The target is a thioredoxin domain-containing protein from Mycoplasmopsis.

Target sequence: MKEVIWKEIEPIIYNEHNKDTIYFLEFISKWNQEWKVMNKIIQKVEEYFKNNNKVVFLQIDADESSLFNNLNSNFEVIRIPTHIIMVNKKIIFKGYDNYPKEIFIDVITNILN

Starting antibody Fv, numbered sequentially along each chain: VH: QVQLQQSGPELVRPGASVKMSCKASGYDISIYFMHWVKQRPGQALEWIGMIQENIGSITLNQKFRGKATLNVDKSSNTAYMQLSSLTSEDSAVYYCARKSMGSAYWGQGTTLTVSS VL: DIQMTQSPASLSASVGETVTITCRASENVNNQLTWYQQKQGKSPQLLVYNANNLAEGVPSRFSGSGSGTQFSLKINSLQPEDFGGYFCQHTKRKPWTFGGGTKLEVK

A model of the two together, with the target as the first chain:
Amino acid sequence: MKEVIWKEIEPIIYNEHNKDTIYFLEFISKWNQEWKVMNKIIQKVEEYFKNNNKVVFLQIDADESSLFNNLNSNFEVIRIPTHIIMVNKKIIFKGYDNYPKEIFIDVITNILN
Amino acid sequence: QVQLQQSGPELVRPGASVKMSCKASGYDISIYFMHWVKQRPGQALEWIGMIQENIGSITLNQKFRGKATLNVDKSSNTAYMQLSSLTSEDSAVYYCARKSMGSAYWGQGTTLTVSS
Amino acid sequence: DIQMTQSPASLSASVGETVTITCRASENVNNQLTWYQQKQGKSPQLLVYNANNLAEGVPSRFSGSGSGTQFSLKINSLQPEDFGGYFCQHTKRKPWTFGGGTKLEVK
Repeated sequence: MKEVIWKEIEPIIYNEHNKDTIYFLEFISKWNQEWKVMNKIIQKVEEYFKNNNKVVFLQIDADESSLFNNLNSNFEVIRIPTHIIMVNKKIIFKGYDNYPKEIFIDVITNILN
Repeated sequence: QVQLQQSGPELVRPGASVKMSCKASGYDISIYFMHWVKQRPGQALEWIGMIQENIGSITLNQKFRGKATLNVDKSSNTAYMQLSSLTSEDSAVYYCARKSMGSAYWGQGTTLTVSS
Repeated sequence: DIQMTQSPASLSASVGETVTITCRASENVNNQLTWYQQKQGKSPQLLVYNANNLAEGVPSRFSGSGSGTQFSLKINSLQPEDFGGYFCQHTKRKPWTFGGGTKLEVK
């Protein structure tokens, strides 16, 4: 999963040319190791969609981005990890802690079909 | 163990409404898509629609718009489908199903009979 | 809507025979084709997903094949428990329509 700097990727995600791109955003922290269990699960989801360039997986440091506990953010990053799936500037899925891979696959597939 | 328990058979008059239930056990109903399917003898199965409460997604087959209403109650872990303005064409077995890539869990079906 | 045409509608066969059931889509559905088994008086059960992947617990005598508009379900060496109904369904574009079904009956 590609680690990115929020300030650099934000204008790309909200660009009209990318309105059909599905973004999976994984918010992590360098000071918390609990996200690593989910990182392995999300890698399997990423592998499932590897041949679909409309589905992009990004890892974001919640502290470096200043999004952790940010009351001005709709992501509501209040736990690590936070899972966001979004398309066309809209958050479709927001979840915390552990999920089985099929939850993410089902949501993304519903958007694609 | 994932199980879906549907409500019992219904015998109703034309023009009435009916609300049937699908109680999930062994998982959180709100984070999976719940599908509804109609089966009449001698006809193909019909996909009615699906609901996923966590993302607020309700999708109906256009054929069932105005006929079917889908809901989920997270606190009781139960999905509901209401059918309105019933006619003899609505007499069928109705299934709920949790369907995902590589898996499907079906309820036992609810038989609806619309009779004058 | 995408129409699914399933054939044959009815098929008689003996234990130990090999049978093939087909589904044709009115337009390309890629590999997004699912097969279900439904025994008399029971709910459907998943057999095959994404055209050719067996669901967990499904015997290896079942196999799915095809892509695009033409799909087949093959059952090698029929067993007594294989008699019943079989349905295909696509998931390419909503609504997700079903084939008309095939009744597999003992000869």

All structures and binding outcomes here are computer predictions, not measurements.

## Trial 1: VH Y32F

Swapping Y to F at position 32 of VH sharply decreases predicted affinity. In the starting design, this CDR-H1 tyrosine hydrogen-bonds to target E102 and rests against E102 and I103, both on a helix. Phenylalanine keeps the ring but lacks the hydroxyl, so the lost bond is the likely cause, although the variant cannot be placed reliably on the target. The starting design remains the current lead.

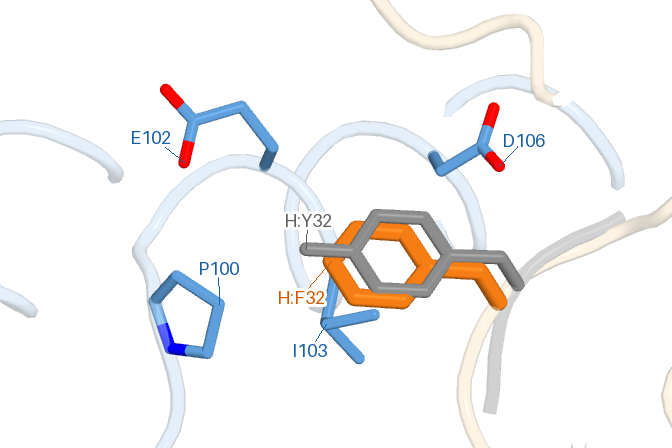
Y to F at VH position 32, with the old side chain gray, the new one orange and target P100, E102, I103 and D106 blue. Here and below, any dashes link polar atoms that lie close in one sampled model; the text follows the consensus of the predictions, so the two can differ.

## Trial 2: VL T91S

With T to S at position 91 of VL, computed binding stays about level. The threonine, in CDR-L3, only grazes target N113, the last residue of the chain. Serine hydrogen-bonds to N113 through its backbone, but this brings no clear benefit and the swap is dropped.

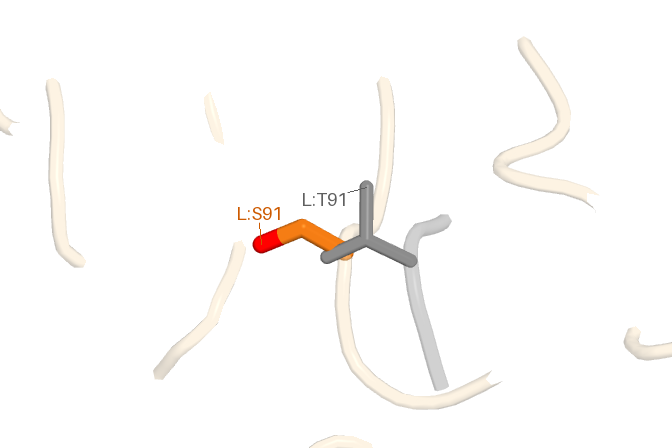
T to S at VL position 91, with no target residue close enough to draw.

## Trial 3: VH I55Y

The variant with I to Y at position 55 of VH is predicted to bind more weakly. This CDR-H2 isoleucine lies against target F93 and V107, a hydrophobic patch where a strand meets the helix. Tyrosine may be too long or too polar for the spot, but there is no trustworthy model of its complex to confirm that. Isoleucine stays.

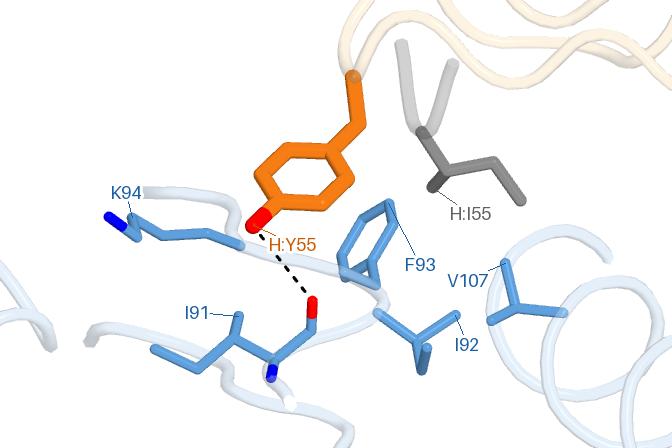
I to Y at VH position 55, beside target I92, F93, K94 and V107.

## Trial 4: VL K92G

Changing K to G at position 92 of VL increases predicted affinity. Both residues make only glancing contact with target N113, and elsewhere VH Y32 stops packing against target E102 while keeping its hydrogen bond. These contacts do not explain the gain. Glycine may simply let CDR-L3 settle more comfortably. This variant becomes the current lead.

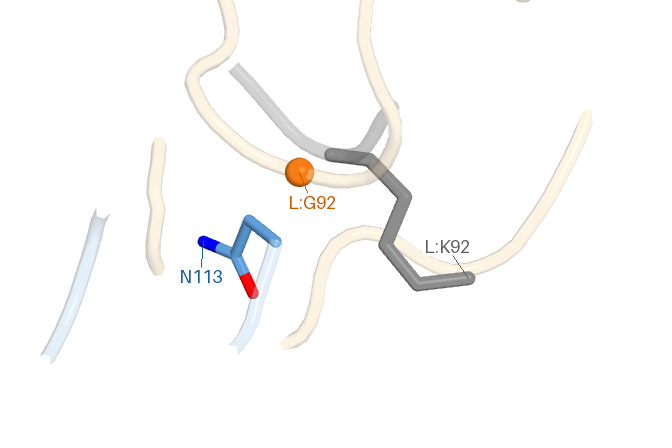
K to G at VL position 92, near target N113.

## Trial 5: VH I55V

Computed binding goes down steeply with I to V at position 55 of VH. In the current lead, isoleucine touches target I92 and F93 on the strand and V107 on the helix. Valine, one carbon smaller, keeps the strand contacts but no longer reaches V107. Spanning the whole patch appears to matter, so the swap is discarded.

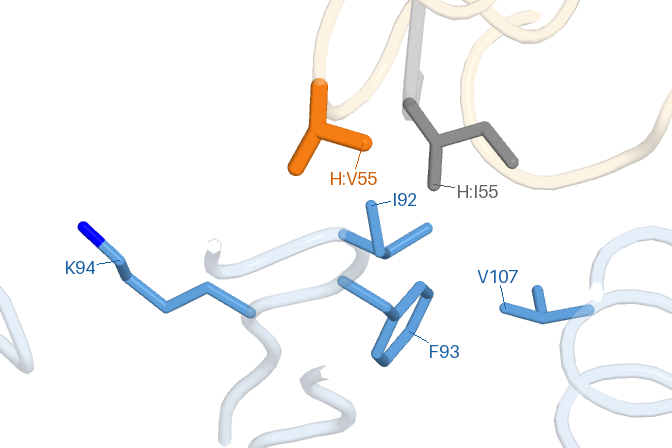
I to V at VH position 55, with target I92, F93, K94 and V107.

## Trial 6: VH S100Y

A swap of S to Y at position 100 of VH is predicted to diminish binding greatly. This CDR-H3 serine sits against target E102 and hydrogen-bonds to D106, acidic residues one helical turn apart. A small hydroxyl side chain suits such close quarters, where a ring probably cannot fit. The variant has no dependable bound structure, and serine is kept.

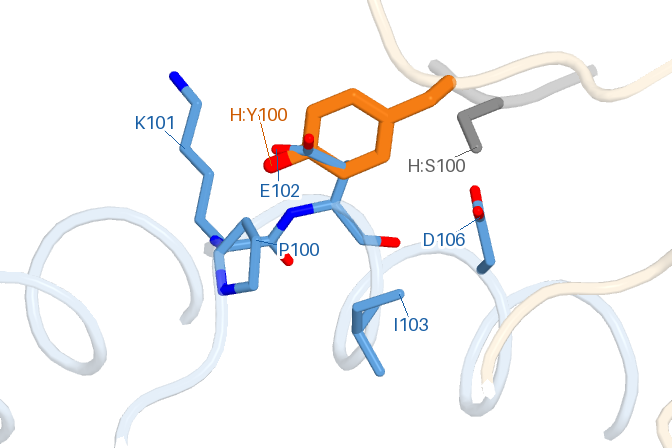
S to Y at VH position 100, laid onto the earlier design's pose, with target P100, K101, E102, I103 and D106.

## Trial 7: VH M101L

Predicted affinity is essentially unchanged by M to L at position 101 of VH. Like methionine, leucine leans on target Y48 and I105 and hydrogen-bonds to D106 through its backbone. Either hydrophobic side chain seems to serve at this CDR-H3 position, even though VH I55 loses touch with target I92 in the variant. The current lead keeps methionine.

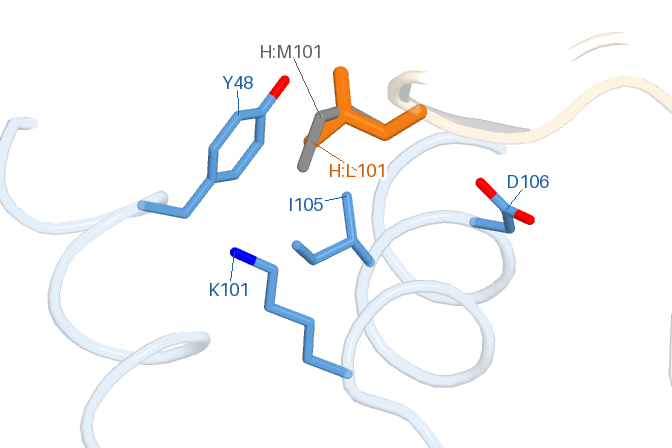
M to L at VH position 101, among target Y48, K101, I105 and D106.

## Trial 8: VL G92W

With G to W at position 92 of VL, the Fv is expected to be a much weaker binder. Tryptophan brushes target N113 as lightly as glycine does, and the losses appear elsewhere. VL Q32 gives up its hydrogen bond to N113, and VH I55 comes away from target I92 and V107. The bulky ring may shift how the whole Fv sits, consistent with glycine also outdoing lysine here. Glycine stays.

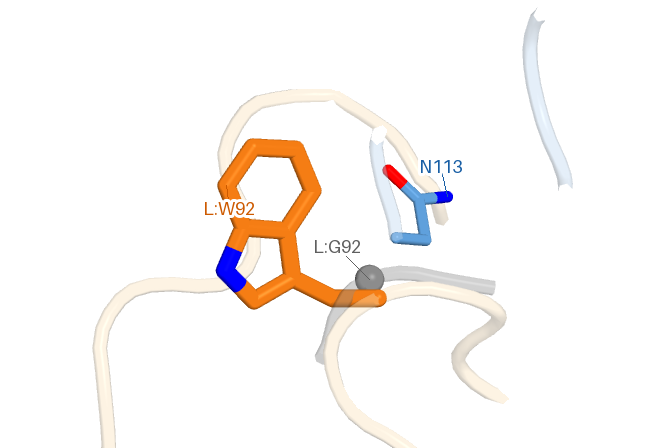
G to W at VL position 92, near target N113.

## Trial 9: VH S100H

Swapping S to H at position 100 of VH sends computed binding far down. Serine's close fit against target E102 and its bond to D106 are again at stake, and no reliable bound arrangement emerges for the variant. Histidine can donate a hydrogen bond, which suggests that polarity is not enough when the side chain is this large. The swap is not kept.

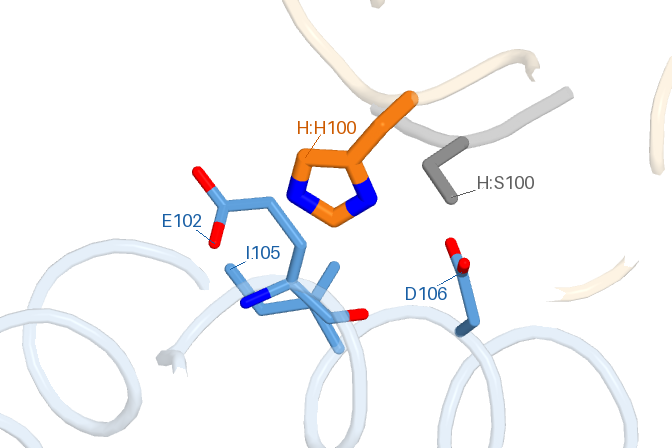
S to H at VH position 100, with target E102, I105 and D106.

## Trial 10: VH S100I

Predicted affinity decreases heavily with S to I at position 100 of VH. Isoleucine is branched and has no hydroxyl to offer target D106, though its placement is too uncertain to read contacts from. Aromatic, polar and aliphatic replacements have now all fared badly, and all are larger than serine, so limited room is the simplest inference. Serine remains.

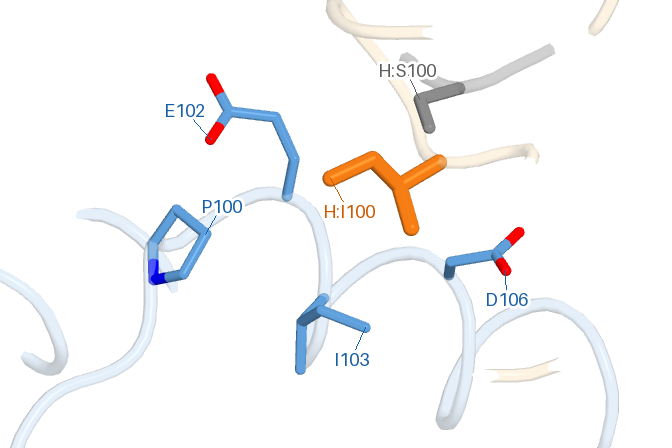
S to I at VH position 100, with target P100, E102, I103 and D106.

## Trial 11: VH Y32F with VL G92

Made this time alongside VL G92, Y to F at position 32 of VH gives a design predicted to bind far more weakly. Here the contacts can be compared directly: phenylalanine still rests on target I103, but the hydrogen bond to E102 is gone. That points to the pairing of hydroxyl and carboxylate as the reason this position needs tyrosine, which is retained.

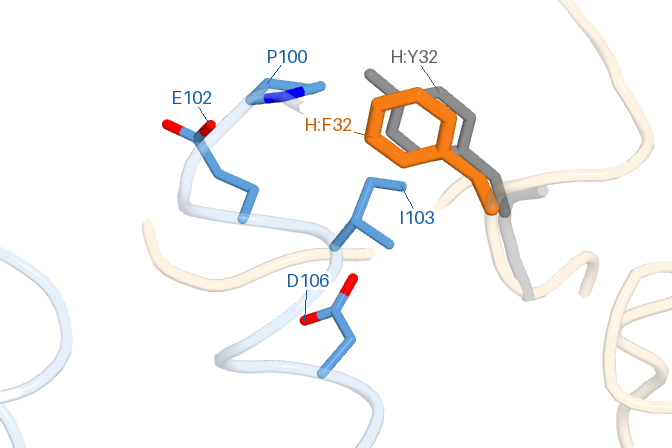
Y to F at VH position 32, beside target P100, E102, I103 and D106.

## Trial 12: VL T91L

Computed binding holds steady after T to L at position 91 of VL. In the current lead, threonine hydrogen-bonds to target N113 through its backbone, and leucine does the same. A backbone bond asks little of the side chain, which may be why serine and leucine are both tolerated. Threonine is carried forward.

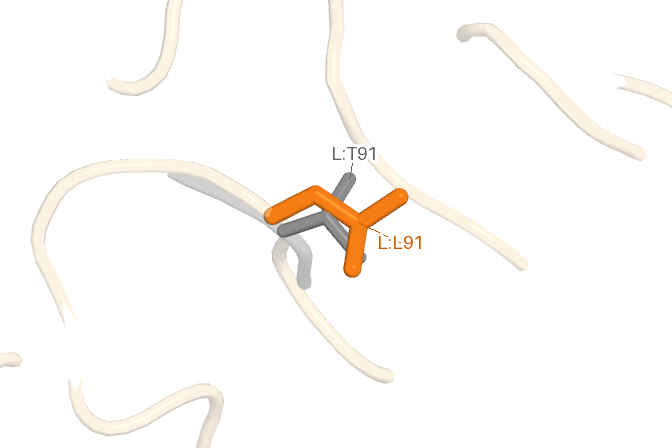
T to L at VL position 91, where no target residue is near enough to show.

## Trial 13: VL R93S

Changing R to S at position 93 of VL leaves predicted affinity about where it is. This CDR-L3 arginine only skims target N113, and serine makes no lasting contact with the target. VH I55 also loses its contact with target I92, again at no evident cost. Arginine seems to contribute little directly, but with nothing gained it stays.

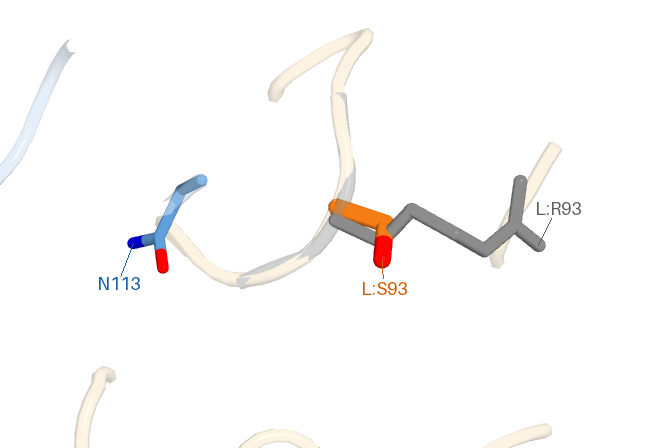
R to S at VL position 93, near target N113.

## Trial 14: VH N54F

The swap of N to F at position 54 of VH is predicted to boost binding. Asparagine hardly reaches target F93, whereas phenylalanine packs against it. Pairing the aromatic rings probably buries more of the hydrophobic patch already used by VH I55, next door in CDR-H2. The current lead now carries VH F54 as well as VL G92.

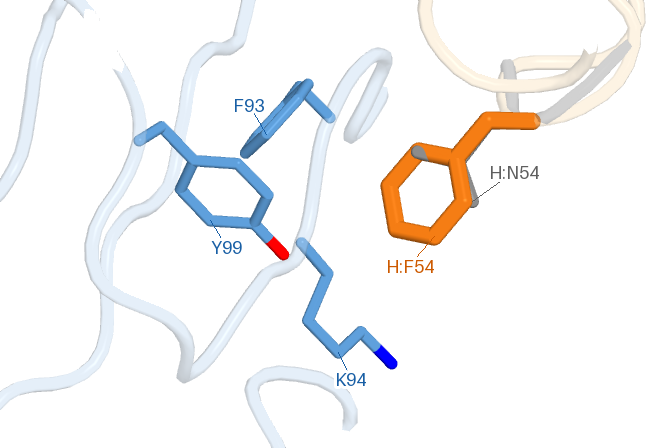
N to F at VH position 54, with target F93, K94 and Y99.

## Trial 15: VH Q52M

With Q to M at position 52 of VH, the design is predicted to bind more tightly. This CDR-H2 glutamine makes only marginal contact with target V107, while methionine settles onto it. The two are similar in length, so the gain plausibly comes from giving valine a nonpolar neighbour in place of an amide. The swap joins the current lead.

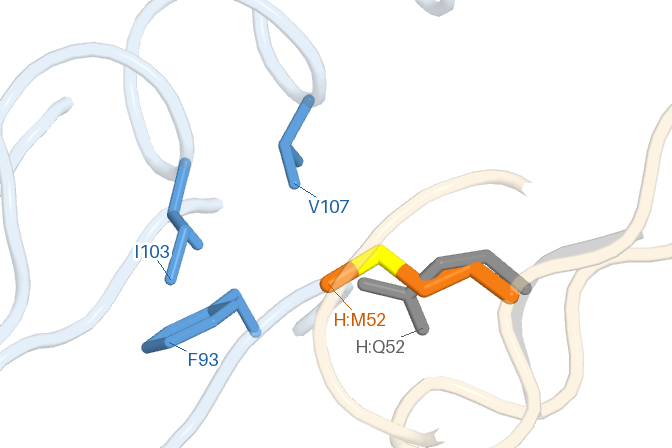
Q to M at VH position 52, with target F93, I103 and V107.

## Trial 16: VL R93Y

Computed binding goes down with R to Y at position 93 of VL. Tyrosine, like arginine, scarcely meets target N113, so the contacts do not account for the drop. Since serine is tolerated here, the rigid ring is a likelier cause than the loss of positive charge. The current lead is unchanged.

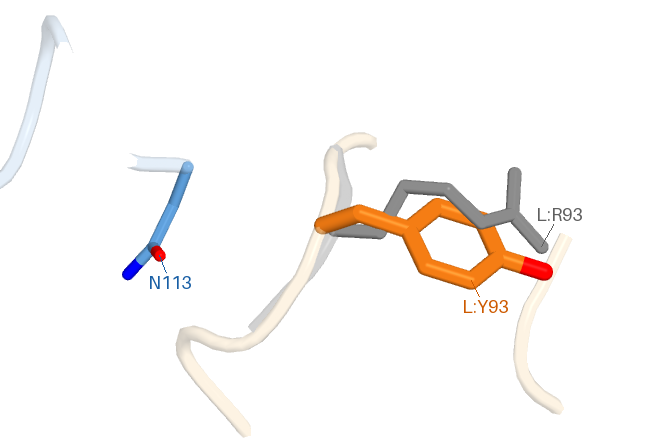
R to Y at VL position 93, near target N113.

## Trial 17: VL R93W

An Fv with R to W at position 93 of VL is expected to be a weaker binder. Tryptophan does press against target N113, which arginine only brushes, but covering a polar residue at the chain's end may be worth little. Together with the tyrosine result, this suggests that aromatic bulk suits this part of CDR-L3 poorly. Arginine stays.

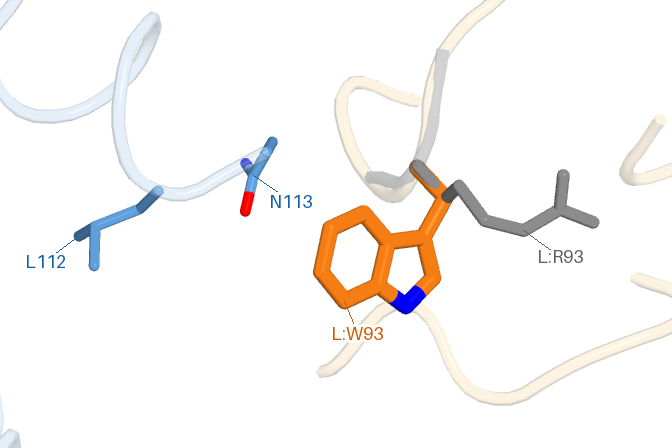
R to W at VL position 93, beside target L112 and N113.

## Trial 18: VH F54W

Swapping F to W at position 54 of VH decreases predicted affinity. Tryptophan keeps the contact with target F93 and adds a hydrogen bond to the backbone of K94, so the contacts alone leave the loss unexplained. The larger ring may fit less neatly, at a cost the new bond does not repay. Phenylalanine is kept.

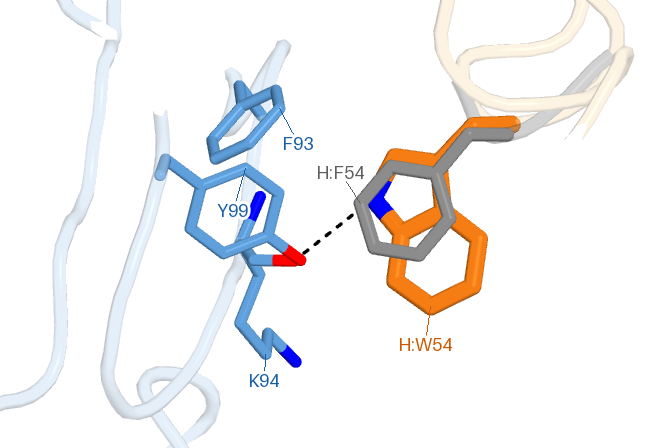
F to W at VH position 54, with target F93, K94 and Y99.

## The best design

The best of the series is the design from trial 15, which combines K to G at position 92 of VL with N to F at position 54 and Q to M at position 52 of VH. It is predicted to bind far more tightly than the starting design, and its interface is modelled with confidence.

Its sequence: VH: QVQLQQSGPELVRPGASVKMSCKASGYDISIYFMHWVKQRPGQALEWIGMIMEFIGSITLNQKFRGKATLNVDKSSNTAYMQLSSLTSEDSAVYYCARKSMGSAYWGQGTTLTVSS VL: DIQMTQSPASLSASVGETVTITCRASENVNNQLTWYQQKQGKSPQLLVYNANNLAEGVPSRFSGSGSGTQFSLKINSLQPEDFGGYFCQHTGRKPWTFGGGTKLEVK

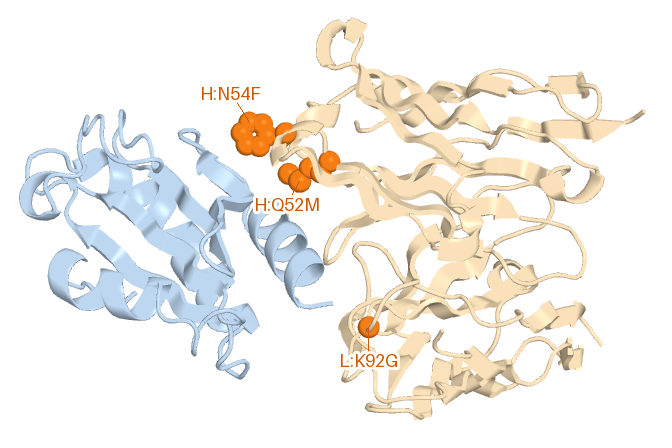
The whole final complex, with the target pale blue, the binder pale orange and the side chains that differ from the start as orange spheres.

## What this target wants

The predictions favor well-placed hydroxyls against the acidic residues of the target helix: tyrosine at VH 32 for E102, and a small serine at VH 100 for D106. Next to them, VH 101 can be methionine or leucine to cover target Y48 and I105.

On the hydrophobic patch, they favor nonpolar CDR-H2 side chains of matching size. Methionine at VH 52 meets target V107, phenylalanine at VH 54 meets F93, and isoleucine at VH 55 bridges the strand and the helix.

Other modelled contacts come from positions that are never varied, so their importance is untested. VH I31 touches target I103, VH F33 lies across D106, V107 and N110, and VH M50 also meets N110. VL Q32, N50 and K94 hydrogen-bond to target N113, Y48 and N110, respectively.

Near the target's C-terminus, the predictions favor glycine at VL 92 and accept threonine, serine or leucine at VL 91. They argue against aromatic residues at VL 92 and 93, removing the hydroxyl at VH 32, enlarging VH 100, tryptophan at VH 54, and either valine or tyrosine at VH 55.